# Mutating a minibinder against CcmA

The surface this binder covered lay mostly near the C-terminal end of the target, the cell shape determination protein CcmA from Candidatus Glassbacteria. There, two strands and their adjoining loops offered backbone for hydrogen bonding, amid hydrophobic and charged side chains.

Target sequence: MFNKKHRIVIDSINSVLGESTHLDGKLVFAGTMRIDGKVDGEIFSEKKSGVLNTLIIGEKASISGDIHADTVINSGQICGNIFAASRVAINDPGSLIGDVETAELTVEEGVIFNGKCIMLRQ

The starting 69-residue minibinder: MKKELKYTLDDAEEIIVFQPNTKPGEPLTLTVRVKDKDGNIRERTFTFKDIKNLNLVNEDGKLTLRLVQ

This is the structural model for those sequences.
């Protein structure tokens, strides 16, 4: 039984792309992934029952290409479009050059967001 | 004391968020474009000072814009 009905335990990261890594191509992940390196290509998530796909982008990360997930938390540099069914957050010192489709958008003071956001029904 | 500005709009089709001034003391300009259920397009530009956070949520066709100062 859960601790409270809304808590699903495990503050864990399933996958990590390290700071010294440069991926050129298509990246597919499931669960929670942290990116601290460079990705040139598209990022997709696999839907699994009961699993929310969360992409966490670190301050030194650079992504050129489109992103598909449930939640995207960006503190790095993204040039591309974000398709996140649940939520996008752009946190300082993050930047986004491109468009967003999501149900919830949060933007901190001082970030760069140059694009449009289409607000999906939640 | 925290100040919040709340705006609600019918069925948002497109929202354009600009942060052209990232320097302290310069205002934030937001352009919001909405297409309602009747197909009418409305566009409105807001200018705010001292915004700490911006939050946008579409709750079943009700767009809520919250600005924390």
């Amino acid at each position: 039984m859960f601790n409270k009905k809304h808590r699903i335990v495990i503050d864990s990261i399933n996958s990590v792309l390290g700071e010294s890594t440069h991926l050129d191509g298509k990246l597919v992940f499931a669960g929670t992934m942290r990116i601290d390196g460079k990705v040139d290509g598209e990022i997709f998530s696999e839907k699994k029952s009961g699993v929310l796909n969360t992409l966490i982008i670190g301050e030194k990360a650079s992504i050129s290409g489109d992103i598909h997930a449930d939640t995207v938390i960006n503190s790095g540099q993204i040039c591309g479009n974000i398709f996140a069914a649940s939520r996008v957050a752009i946190n300082d010192p993050g930047s986004l050059i491109g468009d967003v489709e999501t149900a919830e958008l949060t933007v901190e003071e001082g970030v760069i967001f140059n694009g449009k956001c289409i607000m999906l029904r939640q | 004391m925290k100040k919040e500005l709340k705006y609600t709009l019918d069925d948002a089709e497109e929202i354009i968020v600009f942060q052209p001034n990232t320097k302290p003391g310069e205002p934030l300009t937001l352009t919001v474009r909405v297409k309602d259920k009747d197909g009418n397009i409305r566009e409105r530009t807001f200018t705010f000072k001292d915004i700490k956070n911006l939050n946008l949520v579409n709750e079943d066709g009700k767009l809520t814009l919250r600005l924390v100062q």

Every structure and every gain, loss or tie below was computed, not measured. Each step mutated the parent sequence, meaning the best design up to that point.

1. F18Y+Q19I changed the binder's second strand, where F18 had grazed target N114, and Q19 target V107 and F113. The prediction was that this variant may well bind more tightly than the starting design. Y18 rested against target K116, while I19 packed against target F113 and formed a backbone hydrogen bond with G115. Binder T22 also bonded to target F113. Hydrophobic packing and better strand pairing probably helped, and the mutations were carried forward together.

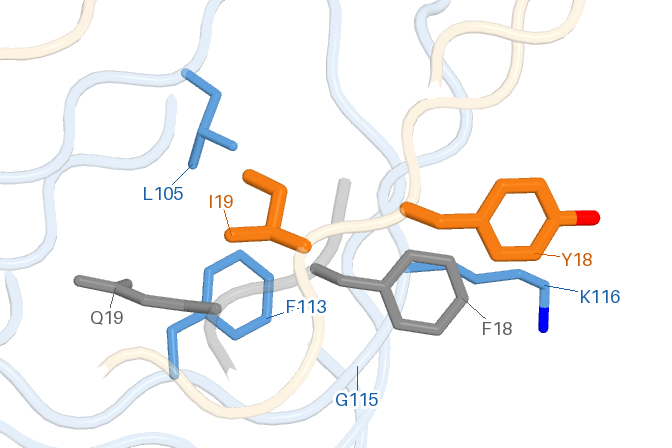
F18Y+Q19I near target F113, G115 and K116, with the old binder laid onto the new pose, old side chains gray, new ones orange and target residues blue. Only one of the repeated predictions is pictured each time, with dashes for its possible hydrogen bonds; the text counts only contacts that most of the models share.

2. K52N+L54V altered the fifth strand, where K52 had a backbone bond and salt bridge to target E109, and L54 a backbone bond to target V107. The predicted result: a worse binder. The backbone bonds survived but the salt bridge did not, though the smaller side chain at 54 could also have been responsible.

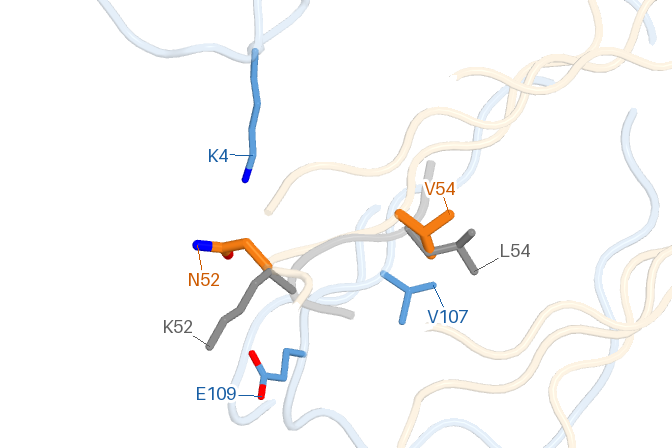
K52N+L54V beside target V107 and E109.

3. I16M+V17W replaced I16, which lay against target K116, and V17, which paired with the backbone of target C117 and touched M119. The computed verdict was a severely impaired binder. Those contacts persisted and W17 added packing against target C117, but binder T22 lost its backbone pairing with target F113. Tryptophan's bulk may have strained the fit.

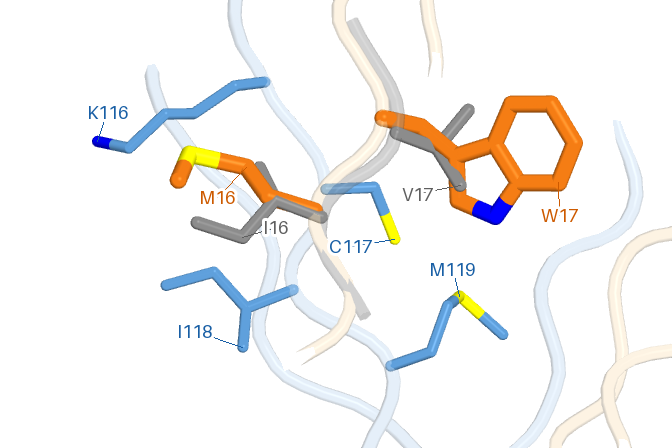
I16M+V17W with target K116, C117, I118 and M119.

4. L9P+N53L changed L9, a loop residue with no lasting target contact, and fifth-strand N53, which skimmed target T106, V107 and E108. One would expect this variant to bind more tightly than the parent sequence. P9 made no lasting contact either, while L53 settled against target T106, plausibly suiting threonine's methyl group. Packing appeared elsewhere with target F2, I118 and Q122, although binder T22 lost its bonds to target F113. Both mutations were kept.

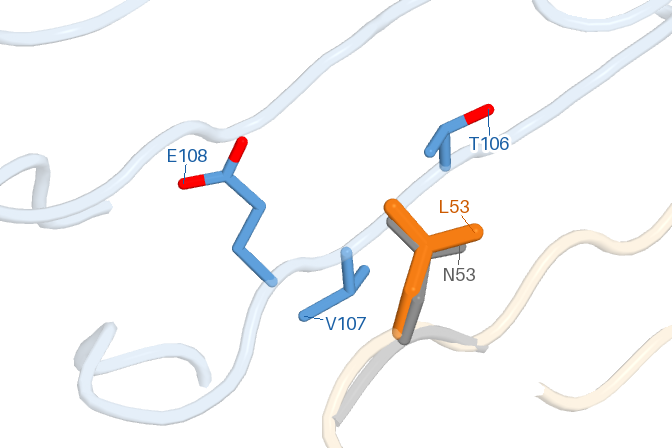
N53L beside target T106, V107 and E108.

5. D60R+R66M replaced loop residue D60, which held target R121 by a backbone bond and salt bridge, and sixth-strand R66, which touched target H6 near the like-charged K5. Predicted affinity fell. M66 had no stable contact, and R60 kept only the backbone bond. Placing a positive charge beside target R121 was a likely cost.

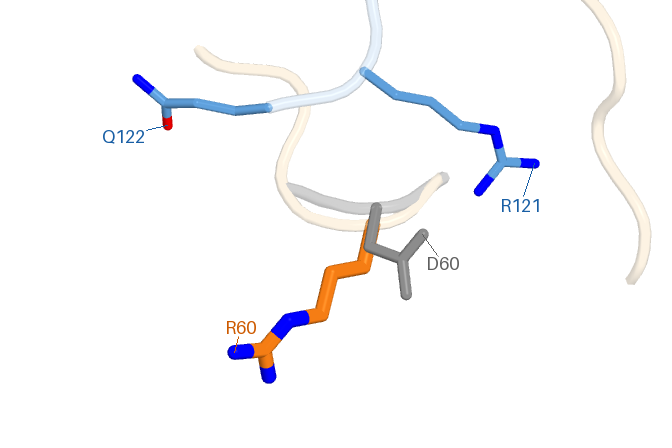
D60R near target R121 and Q122.

6. V17M changed only the valine that paired with target C117 and leaned on M119. Taken alone, it may well weaken binding greatly, according to the prediction. M17 merely brushed target L105, G115 and K116, and other binder residues lost contacts with target G115, I118 and M119. The longer side chain apparently pushed the strand out of place.

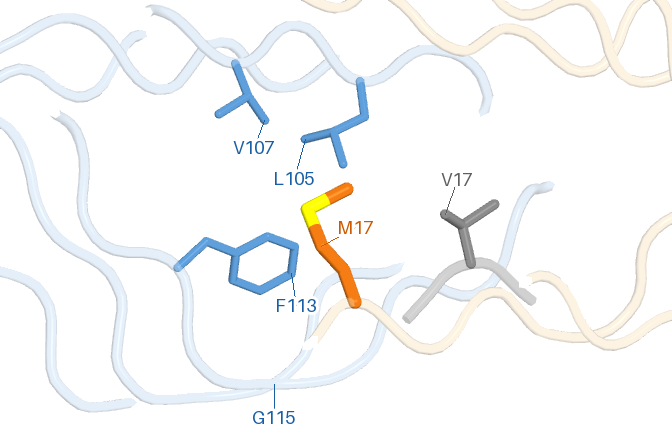
V17M with target L105, V107, F113 and G115, the old binder laid onto the new pose.

7. P24R+L54N replaced a loop proline lying against target E109 and G110, and the leucine paired with target V107. The prediction: a far worse binder. The variant could not be placed reliably, leaving no contacts to interpret. Losing either proline's rigidity or leucine's hydrophobicity might have unsettled the binder.

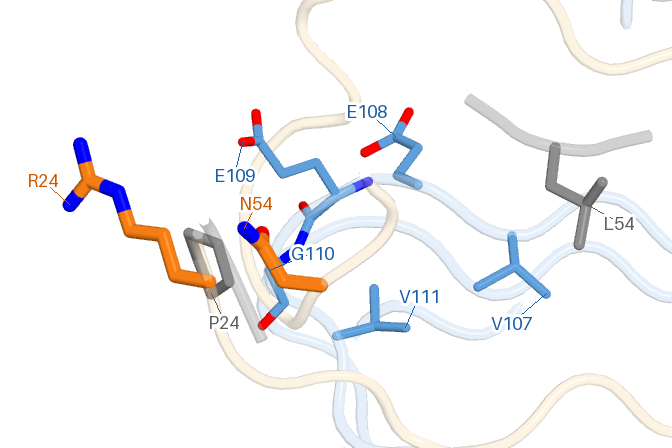
P24R+L54N laid onto the earlier design's pose, near target V107, E109 and G110.

8. E13T+L53F changed second-strand E13, which grazed target R121, and L53, which sat against target T106. The modelled verdict was an equivalent binder. T13 made no persistent contact, and F53 reached target H6 and E108, while contacts with target F2 and V111 disappeared elsewhere. Gains and losses may have cancelled, and the parent sequence stayed.

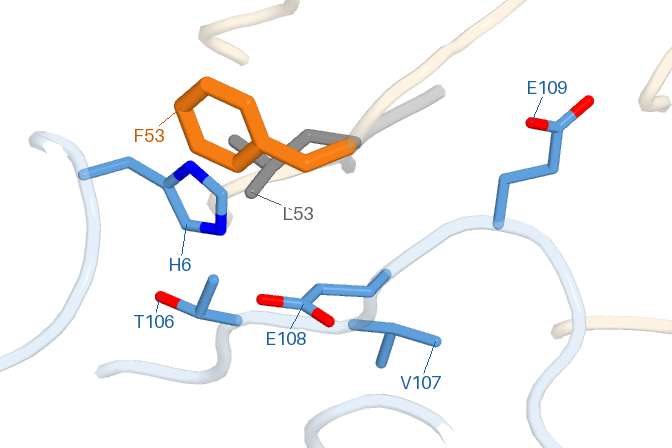
L53F with target H6, T106 and E108.

9. N21H+N55A removed asparagines that hydrogen-bonded to the target: loop residue N21 to N114, and fifth-strand N55 to E104 and T106. Weaker binding than the parent sequence would be expected. H21 lay against target I112, and A55 scarcely reached target L105 and T106. The missing hydrogen bonds probably mattered, at either site or both.

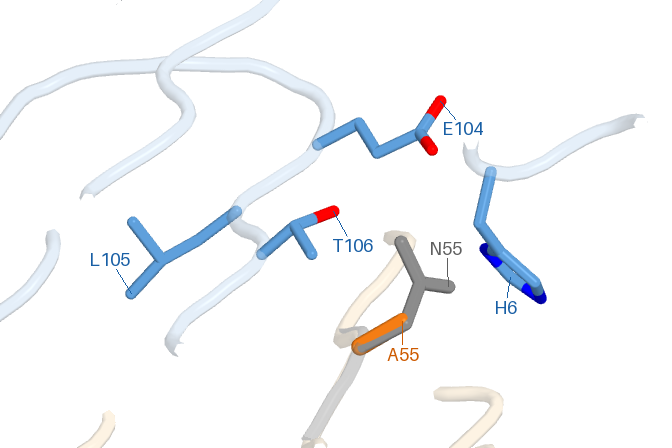
N55A beside target E104, L105 and T106.

10. N21K+D60T replaced the binder's partners for target N114 and R121. Computed affinity dropped. K21 only skimmed target F113, and T60 kept the backbone bond without the salt bridge. Renewed bonds from binder T22 to target F113 seemingly could not make up for the lost polar contacts.

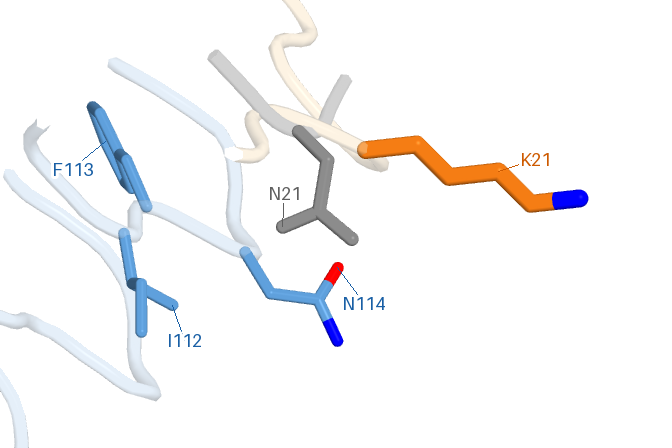
N21K near target I112, F113 and N114.

11. L53D+D60N changed the leucine on target T106 and the aspartate bridging to target R121. As modelled, this variant may well bind far less tightly than the parent sequence. D53 sat near the negative target E108, and N60 lost the salt bridge. Both changes plausibly hurt, even though binder K52 regained its bridge to target E109.

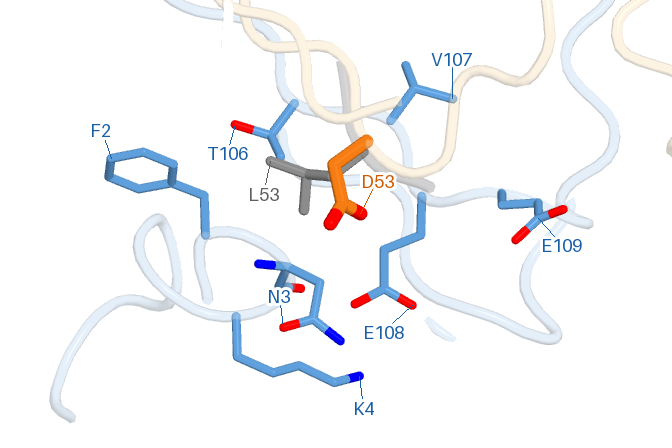
L53D with target T106, E108 and E109.

12. K52Y replaced a lysine that, in this parent sequence, held target E109 only through the backbone. The computed outcome: a much worse binder. Y52 kept that bond, and binder L53 gained packing against target E108, so the contacts did not explain the drop.

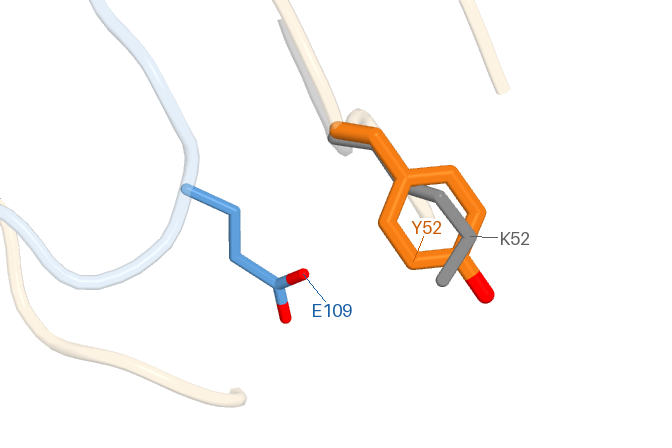
K52Y beside target E109.

13. A12K+V17F altered loop residue A12, whose backbone bonded to target R121, and V17, opposite target C117 and M119. The predicted verdict was a badly impaired binder. No dependable model of the complex emerged. Crowding at position 17 would fit steps 3 and 6, but A12K may have contributed.

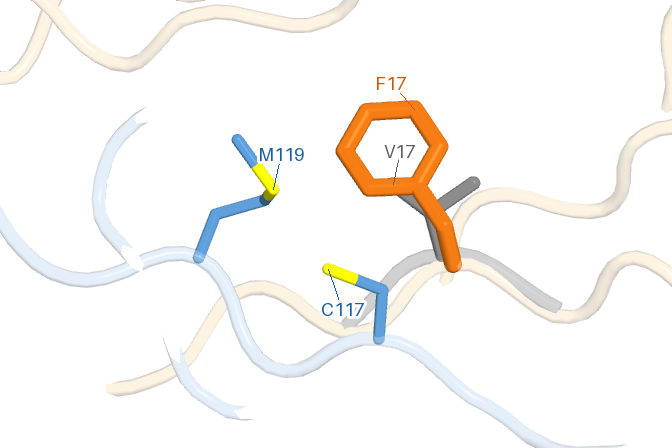
V17F with target C117 and M119.

14. I16V trimmed a second-strand side chain resting on target K116 and I118. One would expect tighter binding than with the parent sequence. V16 touched the same residues, and binder P24 lost contact with target G110, leaving no evident reason for the gain. I16V joined the parent sequence.

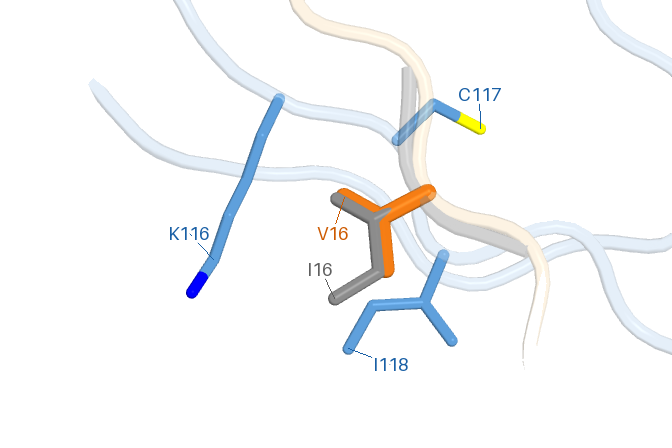
I16V beside target K116, C117 and I118.

15. D60I put a hydrophobic residue in place of the aspartate paired with target R121. Predicted affinity fell sharply. The backbone bond remained without the salt bridge, and binder N21 and T22 rearranged their hydrogen bonds. Isoleucine was probably a poor neighbor for the charged arginine.

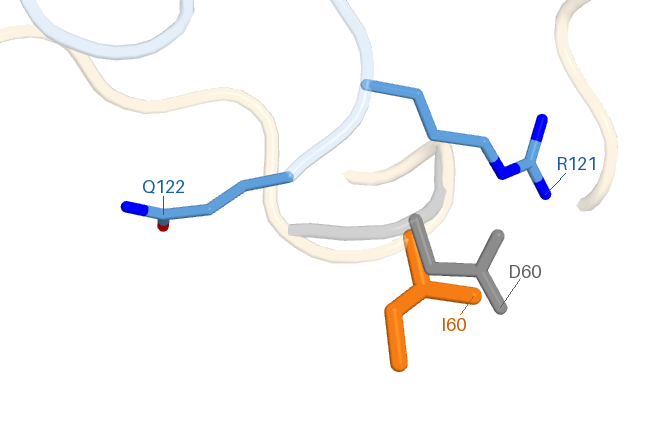
D60I near target R121 and Q122.

16. D60T replaced the same partner of target R121, this time without the N21K of step 10. On its own, it may well loosen binding, the prediction suggested. T60 retained only the backbone bond, and binder N21 and T22 lost hydrogen bonds. A polar side chain apparently could not stand in for a negative charge.

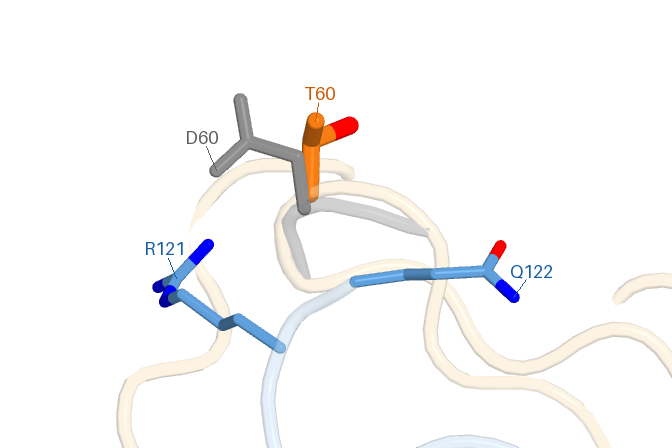
D60T near target R121 and Q122.

17. L53Q+N58H changed L53, by now against target F2, T106 and E108, and fifth-strand N58, which bonded to the backbone of target A103, M119 and Q122 and packed along M119 to R121. The modelled result: a worse binder. H58 preserved those contacts, but Q53 kept only target T106, and binder I19 and N21 lost bonds. Reduced packing at 53 was one possible cause.

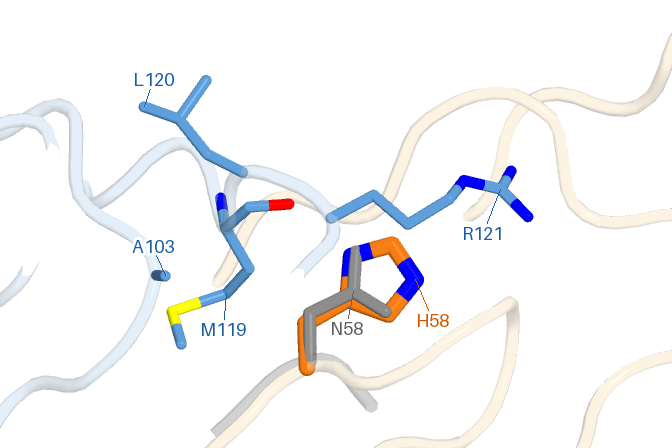
N58H with target A103, M119, L120 and R121.

18. I51A+L54F replaced loop residue I51, which brushed target E109, and L54, paired with target V107. The computed verdict was an impaired binder. A51 stayed peripheral and F54 added packing against target V107. Binder T22 gained contacts with target F113, while binder N21 lost bonds to target F113 and N114, perhaps outweighing those gains.

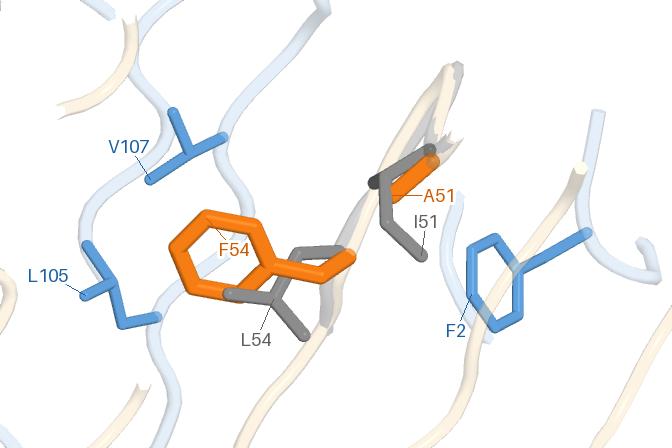
I51A+L54F with target F2, L105 and V107.

19. N58Y+R66V changed N58, nestled along target M119 to R121, and R66, which now touched target F2. One would expect far weaker binding than with the parent sequence. V66 made no lasting contact. Y58 traded its hydrogen bond to target M119 for one to R121, and binder D60 lost its hold on that arginine, suggesting that the tyrosine displaced it.

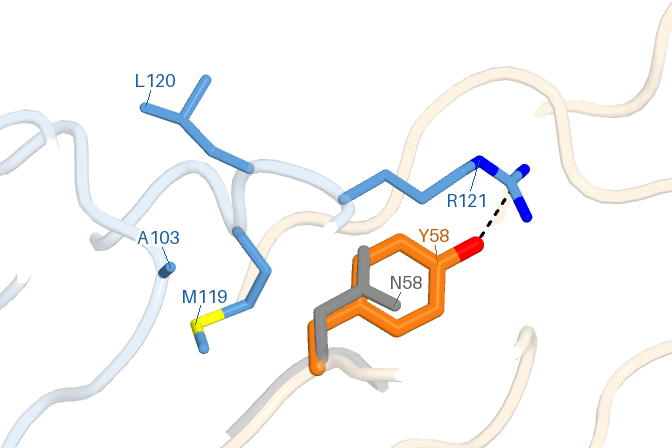
N58Y with target A103, M119, L120 and R121.

The best design came from step 14. It carried L9P+I16V+F18Y+Q19I+N53L and was predicted to be a far better binder than the start, with a confidently modelled interface.

Final sequence: MKKELKYTPDDAEEIVVYIPNTKPGEPLTLTVRVKDKDGNIRERTFTFKDIKLLNLVNEDGKLTLRLVQ

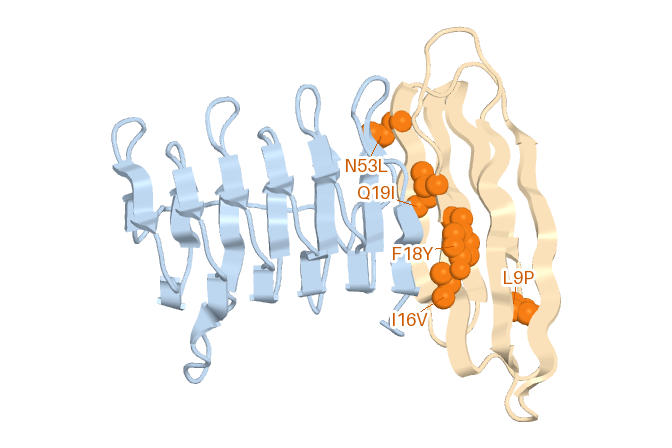
The final complex, with the target pale blue, the binder pale orange and side chains that differ from the start as orange spheres.

The predictions favored a binder that paired backbones with both target segments: binder positions 15, 17 and 19 with target M119, C117 and G115, and positions 52, 54, 56 and 58 with target E109, V107, L105 and A103. Along the binder's second strand, they preferred compact valines at 16 and 17, with Y18 and I19, tested only together, covering target K116 and F113. Position 53 suited a hydrophobic side chain near target T106, position 52 favored lysine, and position 60 called for aspartate opposite target R121.

Paired mutations gave less direct support for keeping leucine at binder position 54 and hydrogen-bonding asparagines at 21, 55 and 58. The predictions argued against larger residues at 17, aromatic rings at 52 or 58, a negative charge at 53 beside target E108, and giving up the salt bridge to target R121.